# A nanobody against a Liquorilactobacillus DUF1819 protein

The surface this nanobody covers is mostly helical, with adjoining loop, and mixes charged, polar and hydrophobic side chains. It belongs to a DUF1819 family protein from Liquorilactobacillus, of which the sequence below may be a single domain.

Target: MAKYSASIVSHALWFSEFKEYLNLYLAEKTIDEINELSDDENFLQLKTKKRARQVSRILGNRIQKIDKSILKLFPQLDVSNQKIVDLLGIMLNSQLFSEFLYETYRQEMILGDMKLENFEIQSFFNQKQMENKQVEAWTDQTIKRLKGSFKTFLREASLTKPAKDYDIVTPVLLDHRLHNLMLQHNLEYYLAALEGH

Starting nanobody: QVQLVESGGGLVQAGGSLRLSCAASGSIFSKYPIGWYRQAPGKQRDFLAVIRPNGITKYADSVKGRFTISRDNAKNTAYLQMNSLKVEDTAVYYCAAFDPKESGQAYWGQGTQVTVSS

Predicted starting complex, target first:
Amino acid sequence: MAKYSASIVSHALWFSEFKEYLNLYLAEKTIDEINELSDDENFLQLKTKKRARQVSRILGNRIQKIDKSILKLFPQLDVSNQKIVDLLGIMLNSQLFSEFLYETYRQEMILGDMKLENFEIQSFFNQKQMENKQVEAWTDQTIKRLKGSFKTFLREASLTKPAKDYDIVTPVLLDHRLHNLMLQHNLEYYLAALEGH
Amino acid sequence: QVQLVESGGGLVQAGGSLRLSCAASGSIFSKYPIGWYRQAPGKQRDFLAVIRPNGITKYADSVKGRFTISRDNAKNTAYLQMNSLKVEDTAVYYCAAFDPKESGQAYWGQGTQVTVSS
Repeated sequence: MAKYSASIVSHALWFSEFKEYLNLYLAEKTIDEINELSDDENFLQLKTKKRARQVSRILGNRIQKIDKSILKLFPQLDVSNQKIVDLLGIMLNSQLFSEFLYETYRQEMILGDMKLENFEIQSFFNQKQMENKQVEAWTDQTIKRLKGSFKTFLREASLTKPAKDYDIVTPVLLDHRLHNLMLQHNLEYYLAALEGH
Repeated sequence: QVQLVESGGGLVQAGGSLRLSCAASGSIFSKYPIGWYRQAPGKQRDFLAVIRPNGITKYADSVKGRFTISRDNAKNTAYLQMNSLKVEDTAVYYCAAFDPKESGQAYWGQGTQVTVSS
């Protein structure tokens, strides 16, 4: 039985911050050293020290889940593919978000009309509530916030573009090197979610 | 050994109605979205409608209000009720099933011809 978390309701892609964090990591600083630097200097330029601590640890968690070979490729990727690496860190830290992409986002590419509508997002959560007592216990407010967060992750990663009544699905064109490294590291589930296969 | 078989196609005059059926073998039907598509000669395949296991439907703008998708899980069958047919609805109609929790492509039927004469 899957165990889900709603902890990402206040998260964002933080793409600029992810790049700065990753630059230090690729320059051989440890996650602990980078988090300490964030605490001491707020190098990510966040509004408060408390926020700097929180975001730095979240970004460190994303980087820890991504294989080093993919991280080393990152500087050679275009911006669209760089955003996908950041998003992959979110997916690897959230089973619920990964399943949303695989089961709902991917469906629009395979069977749908490339339009991601609010009722389709709600249908995903309705199904998870029927399948999982933990999700069934979440409040309507929690579900509303998660729907918003999932839409924001997709928009920030350029996997969707907002329209009046729905989001337009805009699938990424993955760099062949990134695609191959993801295969080498057994990330076929995430590739399928992103590419629609 | 998942197979989908369309039926109910044929020749119909403009303004008429047809009901297409999509019969599925095996147990995949009740758990999966079922969609209807069509392909006219020389054109790309068009999305028409999809129905989810929970009964929620979605329609292409070109058929909204004229076509109705439904499902009968006890009979492992989905339906496409097509009303107010137009000559431009002439195409081969396909149903498809998709397992959102498994890798791989959708399962497709062989198609059924619908011809709308003026």

Every structure and every verdict on binding here comes from computation, not measurement. Numbering runs sequentially along each chain, without an antibody scheme. Each round changes the binder and compares it with the running best, initially the starting nanobody.

## Side chains of CDR2 and CDR3

Round 1 makes K58P in CDR2. The lysine forms salt bridges with the target's E108, D113 and E120, lies against its F119 and hydrogen-bonds to its K115 backbone. The variant is a far poorer predicted binder, and the model cannot place it reliably. Proline probably fails to reach or neutralize this acidic cluster, and may also strain the backbone.

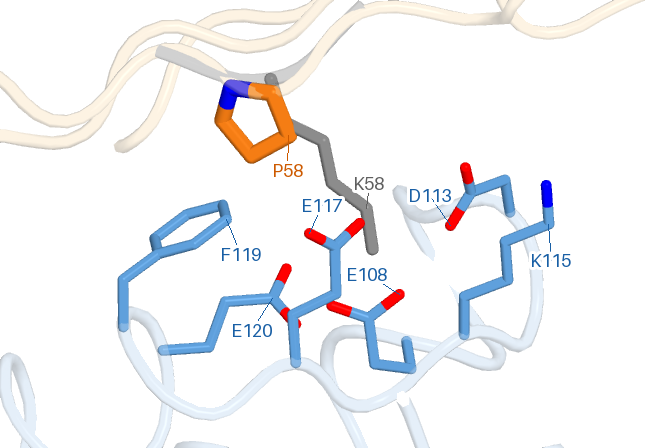
K58P laid onto the earlier pose near target E108, D113 and E120, with the old side chain gray, the new one orange and target residues blue. Each close-up shows one of several predicted models, with close polar atoms joined by dashes; the description keeps to bonds found in a majority of the models.

Round 2 tries K101E in CDR3, where the lysine rests against the target's E103 and pairs with its E131, despite its K128 nearby. This is predicted to impair binding severely. No dependable pose emerges, plausibly because the neighboring acids repel glutamate.

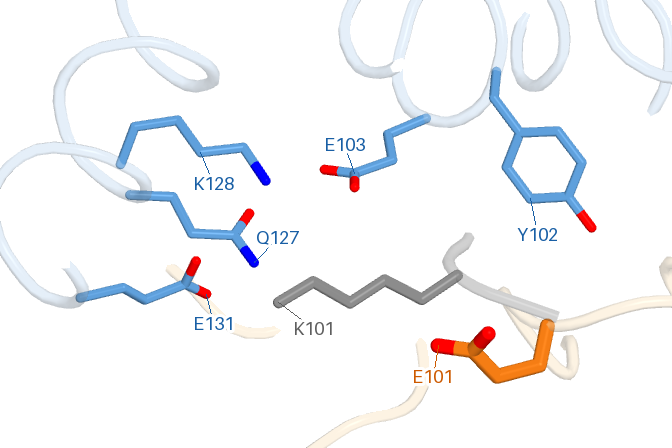
K101E with target E103, K128 and E131.

Round 3 combines I56Q+P100Y. Binder I56 touches target F119, while P100 meets target E103 and hydrogen-bonds through its backbone to R106. The pair ranks level with the running best and is dropped. Q56 and Y100 hydrogen-bond to target S123 and Q127 respectively, but CDR3 loses backbone bonds to target Y102 and R106, perhaps cancelling the gain.

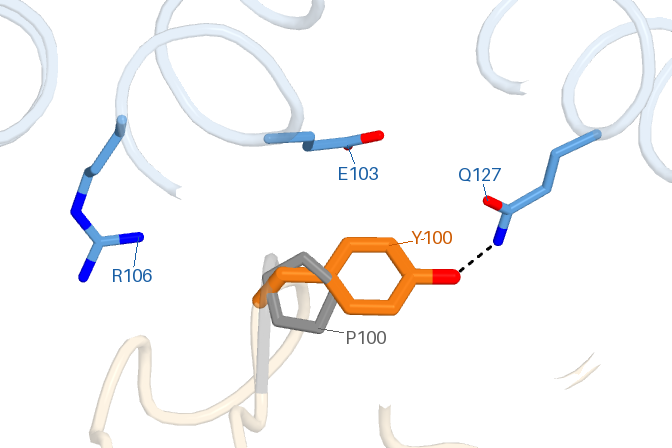
P100Y with target E103, R106 and Q127.

Round 4 is K58R+F98W, replacing the lysine at the acidic cluster and the CDR3 phenylalanine that covers target R106, Q107, I110 and L111. By the model, this variant is much less likely to bind, and its placement is uncertain. Charge is preserved, so bulk or shape may be the trouble, at either position.

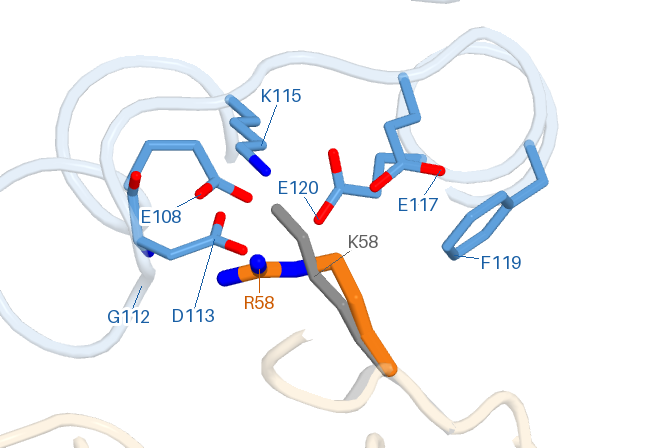
K58R laid onto the earlier pose, with target E108, D113 and E120.

In round 5, K58N puts a short, neutral amide in place of the lysine bridging target E108, D113 and E120. It ranks far lower, without a trustworthy pose. Polarity alone apparently cannot substitute for lysine's reach and charge.

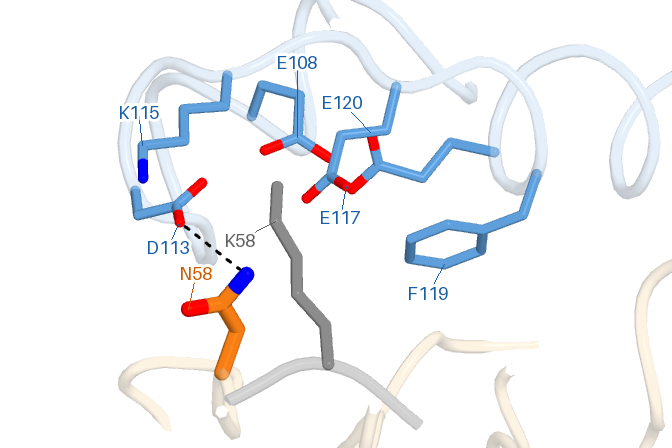
K58N with target E108, D113 and E120.

Round 6 pairs I56P+G104R. The isoleucine contacts target F119, and the CDR3 glycine only grazes target R106, I110 and H197. Predicted binding is essentially unchanged, so the starting design stays. P56 still meets F119 and R104 remains peripheral, while CDR3's backbone bonds rearrange. Both positions seem tolerant.

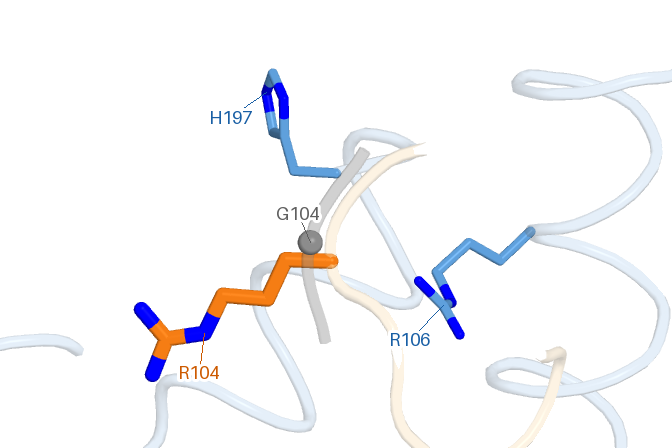
G104R with target R106 and H197.

## Around target Q107 and L111

Round 7 tests F98L, exchanging the ring that lies over target R106, Q107, I110 and L111 for a smaller aliphatic group. The result is a far better predicted binder and becomes the running best. L98 keeps all but R106, and binder P33 now reaches target L111, although R52 and P100 give up contacts. Leucine may fit this patch more snugly, letting CDR1 approach.

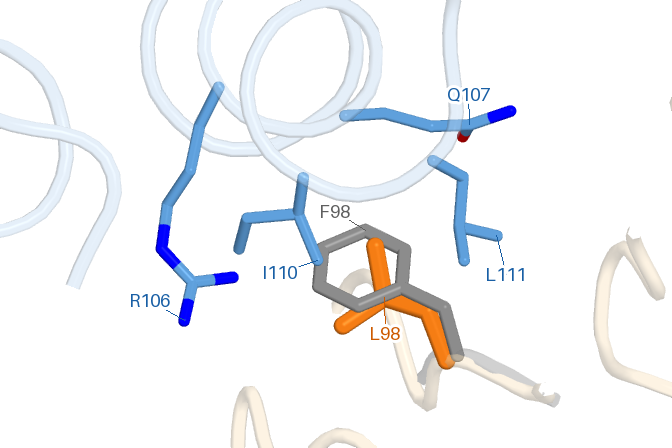
F98L with target R106, Q107, I110 and L111.

Round 8 makes R52K in CDR2, where arginine leans on target E120 and forms a salt bridge with it. The ranking hardly moves, and arginine stays. Lysine retains the bridge and hydrogen-bonds to target Q107, while binder F47 loses touch with target L111. The two cations look interchangeable here.

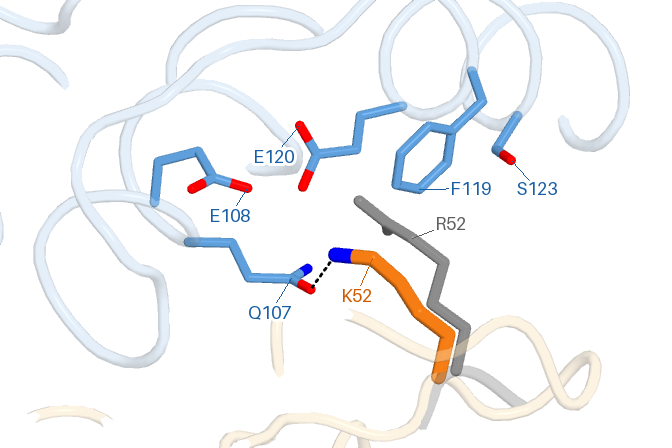
R52K with target Q107 and E120.

Round 9 brings A96L+L98D. The alanine just brushes target L111, and the leucine sits against target Q107, I110 and L111. This design is greatly inferior by the score and has no reliable pose. Burying aspartate against hydrophobic residues would be costly, though crowding by L96 could also contribute.

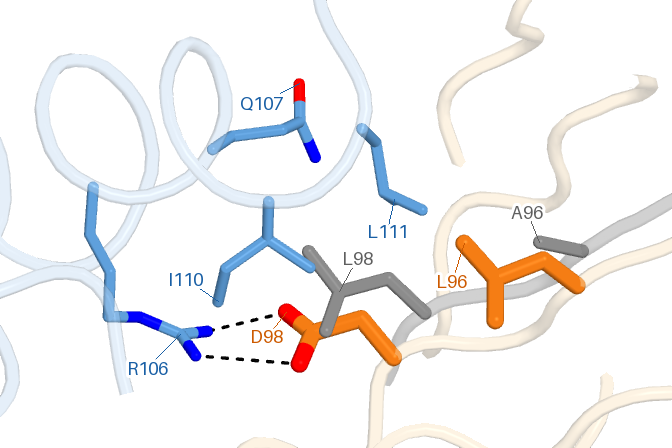
A96L+L98D with target Q107, I110 and L111.

## The CDR loops and their helical partners

Round 10 joins R52L+N54D, replacing the arginine paired with target E120 and an asparagine at the fringe of target S123. Together they are predicted to improve binding, and both are carried forward. D54 hydrogen-bonds to target S123 and N126, while L52 makes only glancing contact. CDR3 gains contacts with target E103 and Y102, though salt bridges to target E117 and K115 disappear. The new hydrogen bonds may outweigh the lost ion pairs, but neither change is tested alone.

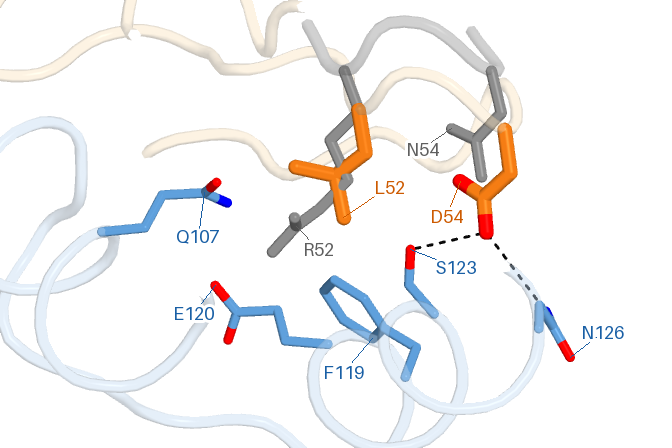
R52L+N54D with target E120, S123 and N126.

Round 11 tries K31I in CDR1, at a lysine with no lasting hold on the target. It ranks much as before and is not kept. Isoleucine makes no consistent contact either, suggesting that this position lies outside the interface.

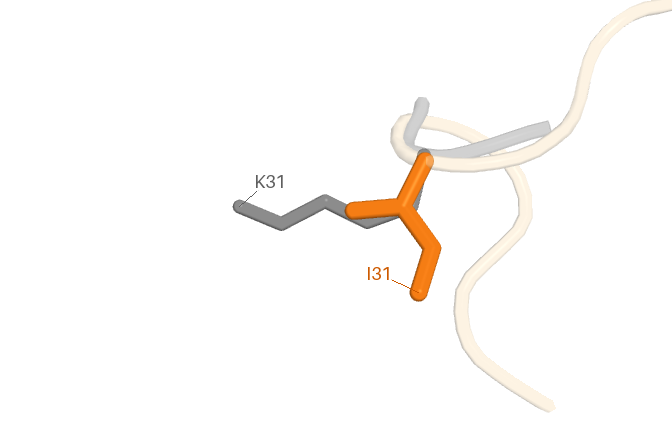
K31I, with no target residue near enough to draw.

Round 12 is L98T, at the leucine nestled against target Q107, I110 and L111. The model finds it far less likely to bind and settles on no convincing pose. Threonine is probably too short and polar to cover the patch.

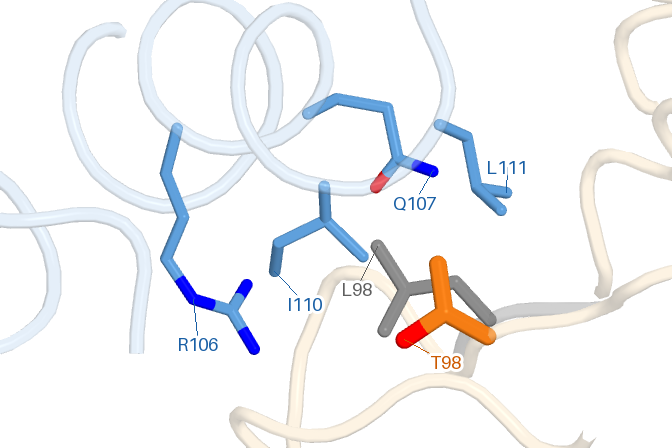
L98T with target Q107, I110 and L111.

In round 13, I56G removes a side chain that now touches target F119 and S123. The variant is superior by the score and takes over as the running best. G56 scarcely reaches F119, but binder L52 now presses against target F119 and E120, and D54 against S123. Glycine's small size or flexibility may let its neighbors settle closer, a benefit not seen with glutamine or proline in their paired rounds.

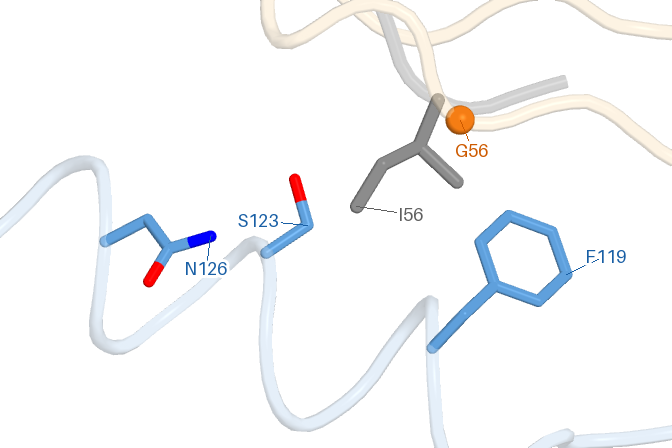
I56G with target F119, S123 and N126.

Round 14 makes K58W, putting a large aromatic ring where lysine engages target E108, D113, E120 and F119. It is a much poorer predicted binder. The nanobody adopts a different pose, with W58 against target E188, A192 and H197. As with the other replacements here, losing lysine's combination of slender shape and charge seems to undo the original arrangement.

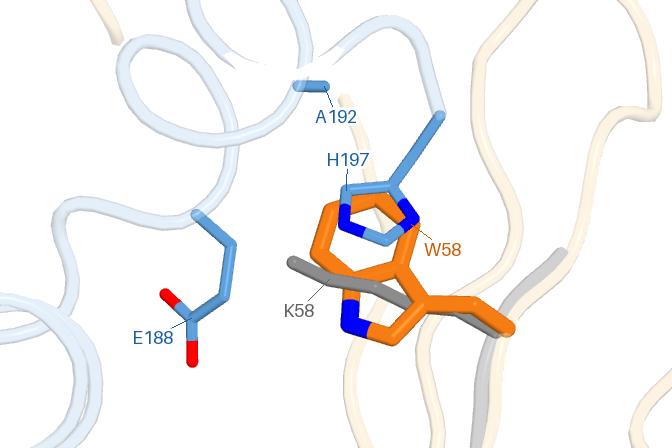
K58W with target E188, A192 and H197, the old binder laid onto the new pose.

## The helix face and its polar rim

Round 15 combines L98V+G104A. The leucine contacts target Q107, I110 and L111, and the glycine's backbone now hydrogen-bonds to target R106. The pair ranks lower and is discarded. A104 preserves that bond, but V98 no longer reaches Q107, and binder P100 loses its backbone bond to R106. Valine's shortness is a likely cause, although alanine's share is unknown.

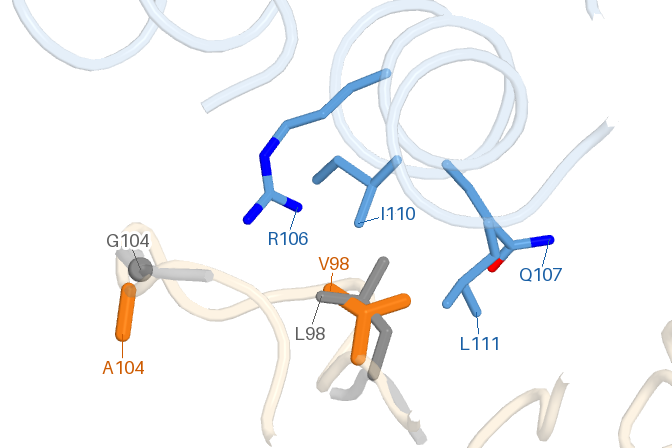
L98V+G104A with target R106, Q107, I110 and L111.

Round 16 tests L98M at the same leucine, beside target Q107, I110 and L111. The score is about even, so leucine remains. Methionine touches the same residues, suggesting that a nonpolar, non-aromatic chain of similar volume will serve.

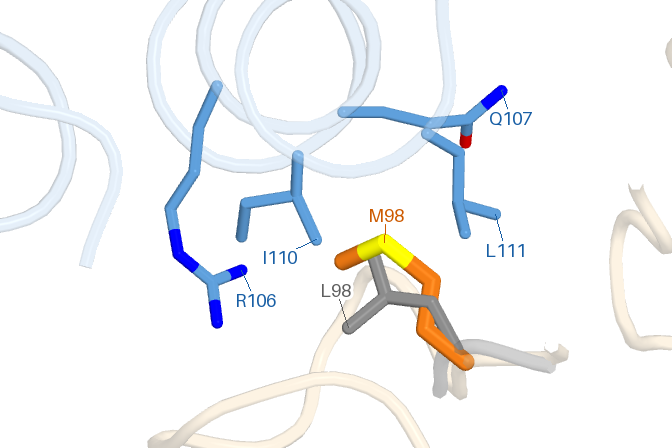
L98M with target Q107, I110 and L111.

Round 17 makes L52K+L98F. Binder L52 lies against target F119 and E120, and L98 against target Q107, I110 and L111. The combination is predicted to impair binding sharply, leaving the pose unresolved. Phenylalanine's disadvantage agrees with round 7. Lysine was tolerated in round 8, but may fit less well now that CDR2 has changed.

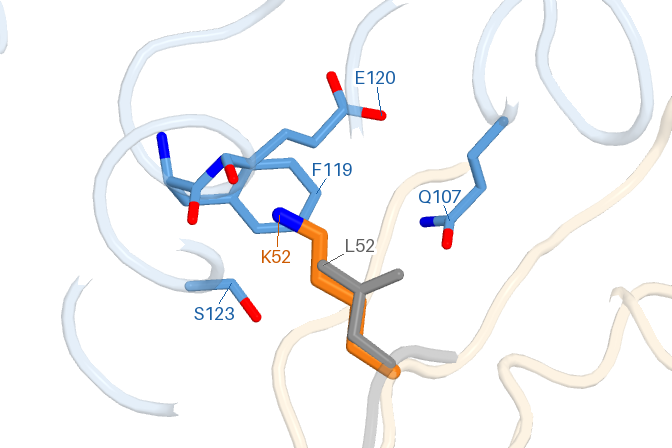
L52K laid onto the earlier pose, with target F119 and E120.

Round 18 tries D54Q, at the aspartate hydrogen-bonded to target S123 and N126. Predicted binding holds steady, and aspartate stays. Glutamine keeps N126 and trades S123 for target Q127, so hydrogen bonding seems to matter more here than negative charge.

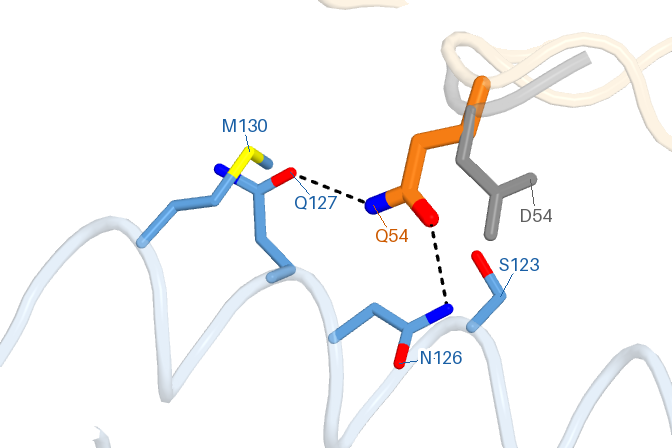
D54Q with target S123, N126 and Q127.

## The whole interface

The best design overall comes from round 13 and carries R52L+N54D+I56G+F98L. It ranks far higher than the start, with a confidently modelled interface.

Final nanobody: QVQLVESGGGLVQAGGSLRLSCAASGSIFSKYPIGWYRQAPGKQRDFLAVILPDGGTKYADSVKGRFTISRDNAKNTAYLQMNSLKVEDTAVYYCAALDPKESGQAYWGQGTQVTVSS

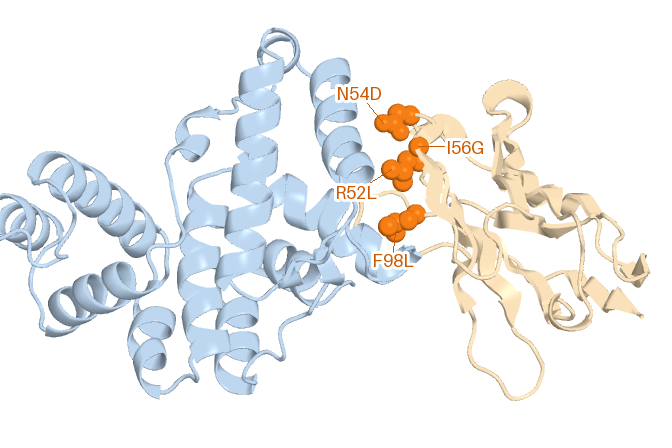
The final complex, with the target pale blue, the binder pale orange and side chains that differ from the start as orange spheres.

The predictions favor lysine at binder position 58, reaching into the target's E108, D113 and E120 cluster, and leucine or methionine at 98, against its Q107, I110 and L111. They also favor keeping K101 near the target's E103 and E131. In CDR2, they prefer glycine at 56, with leucine at 52 against target F119 and a hydrogen-bonding aspartate or glutamine at 54 near target N126.

Binder Y37 and F47, never varied, hold the target's L111 to D113 stretch, while the CDR3 backbone bonds to its Y102 and R106. Position 31 appears to contribute little. The predictions argue against replacing K58, putting an acid at 101, or giving 98 a short, polar or aromatic side chain.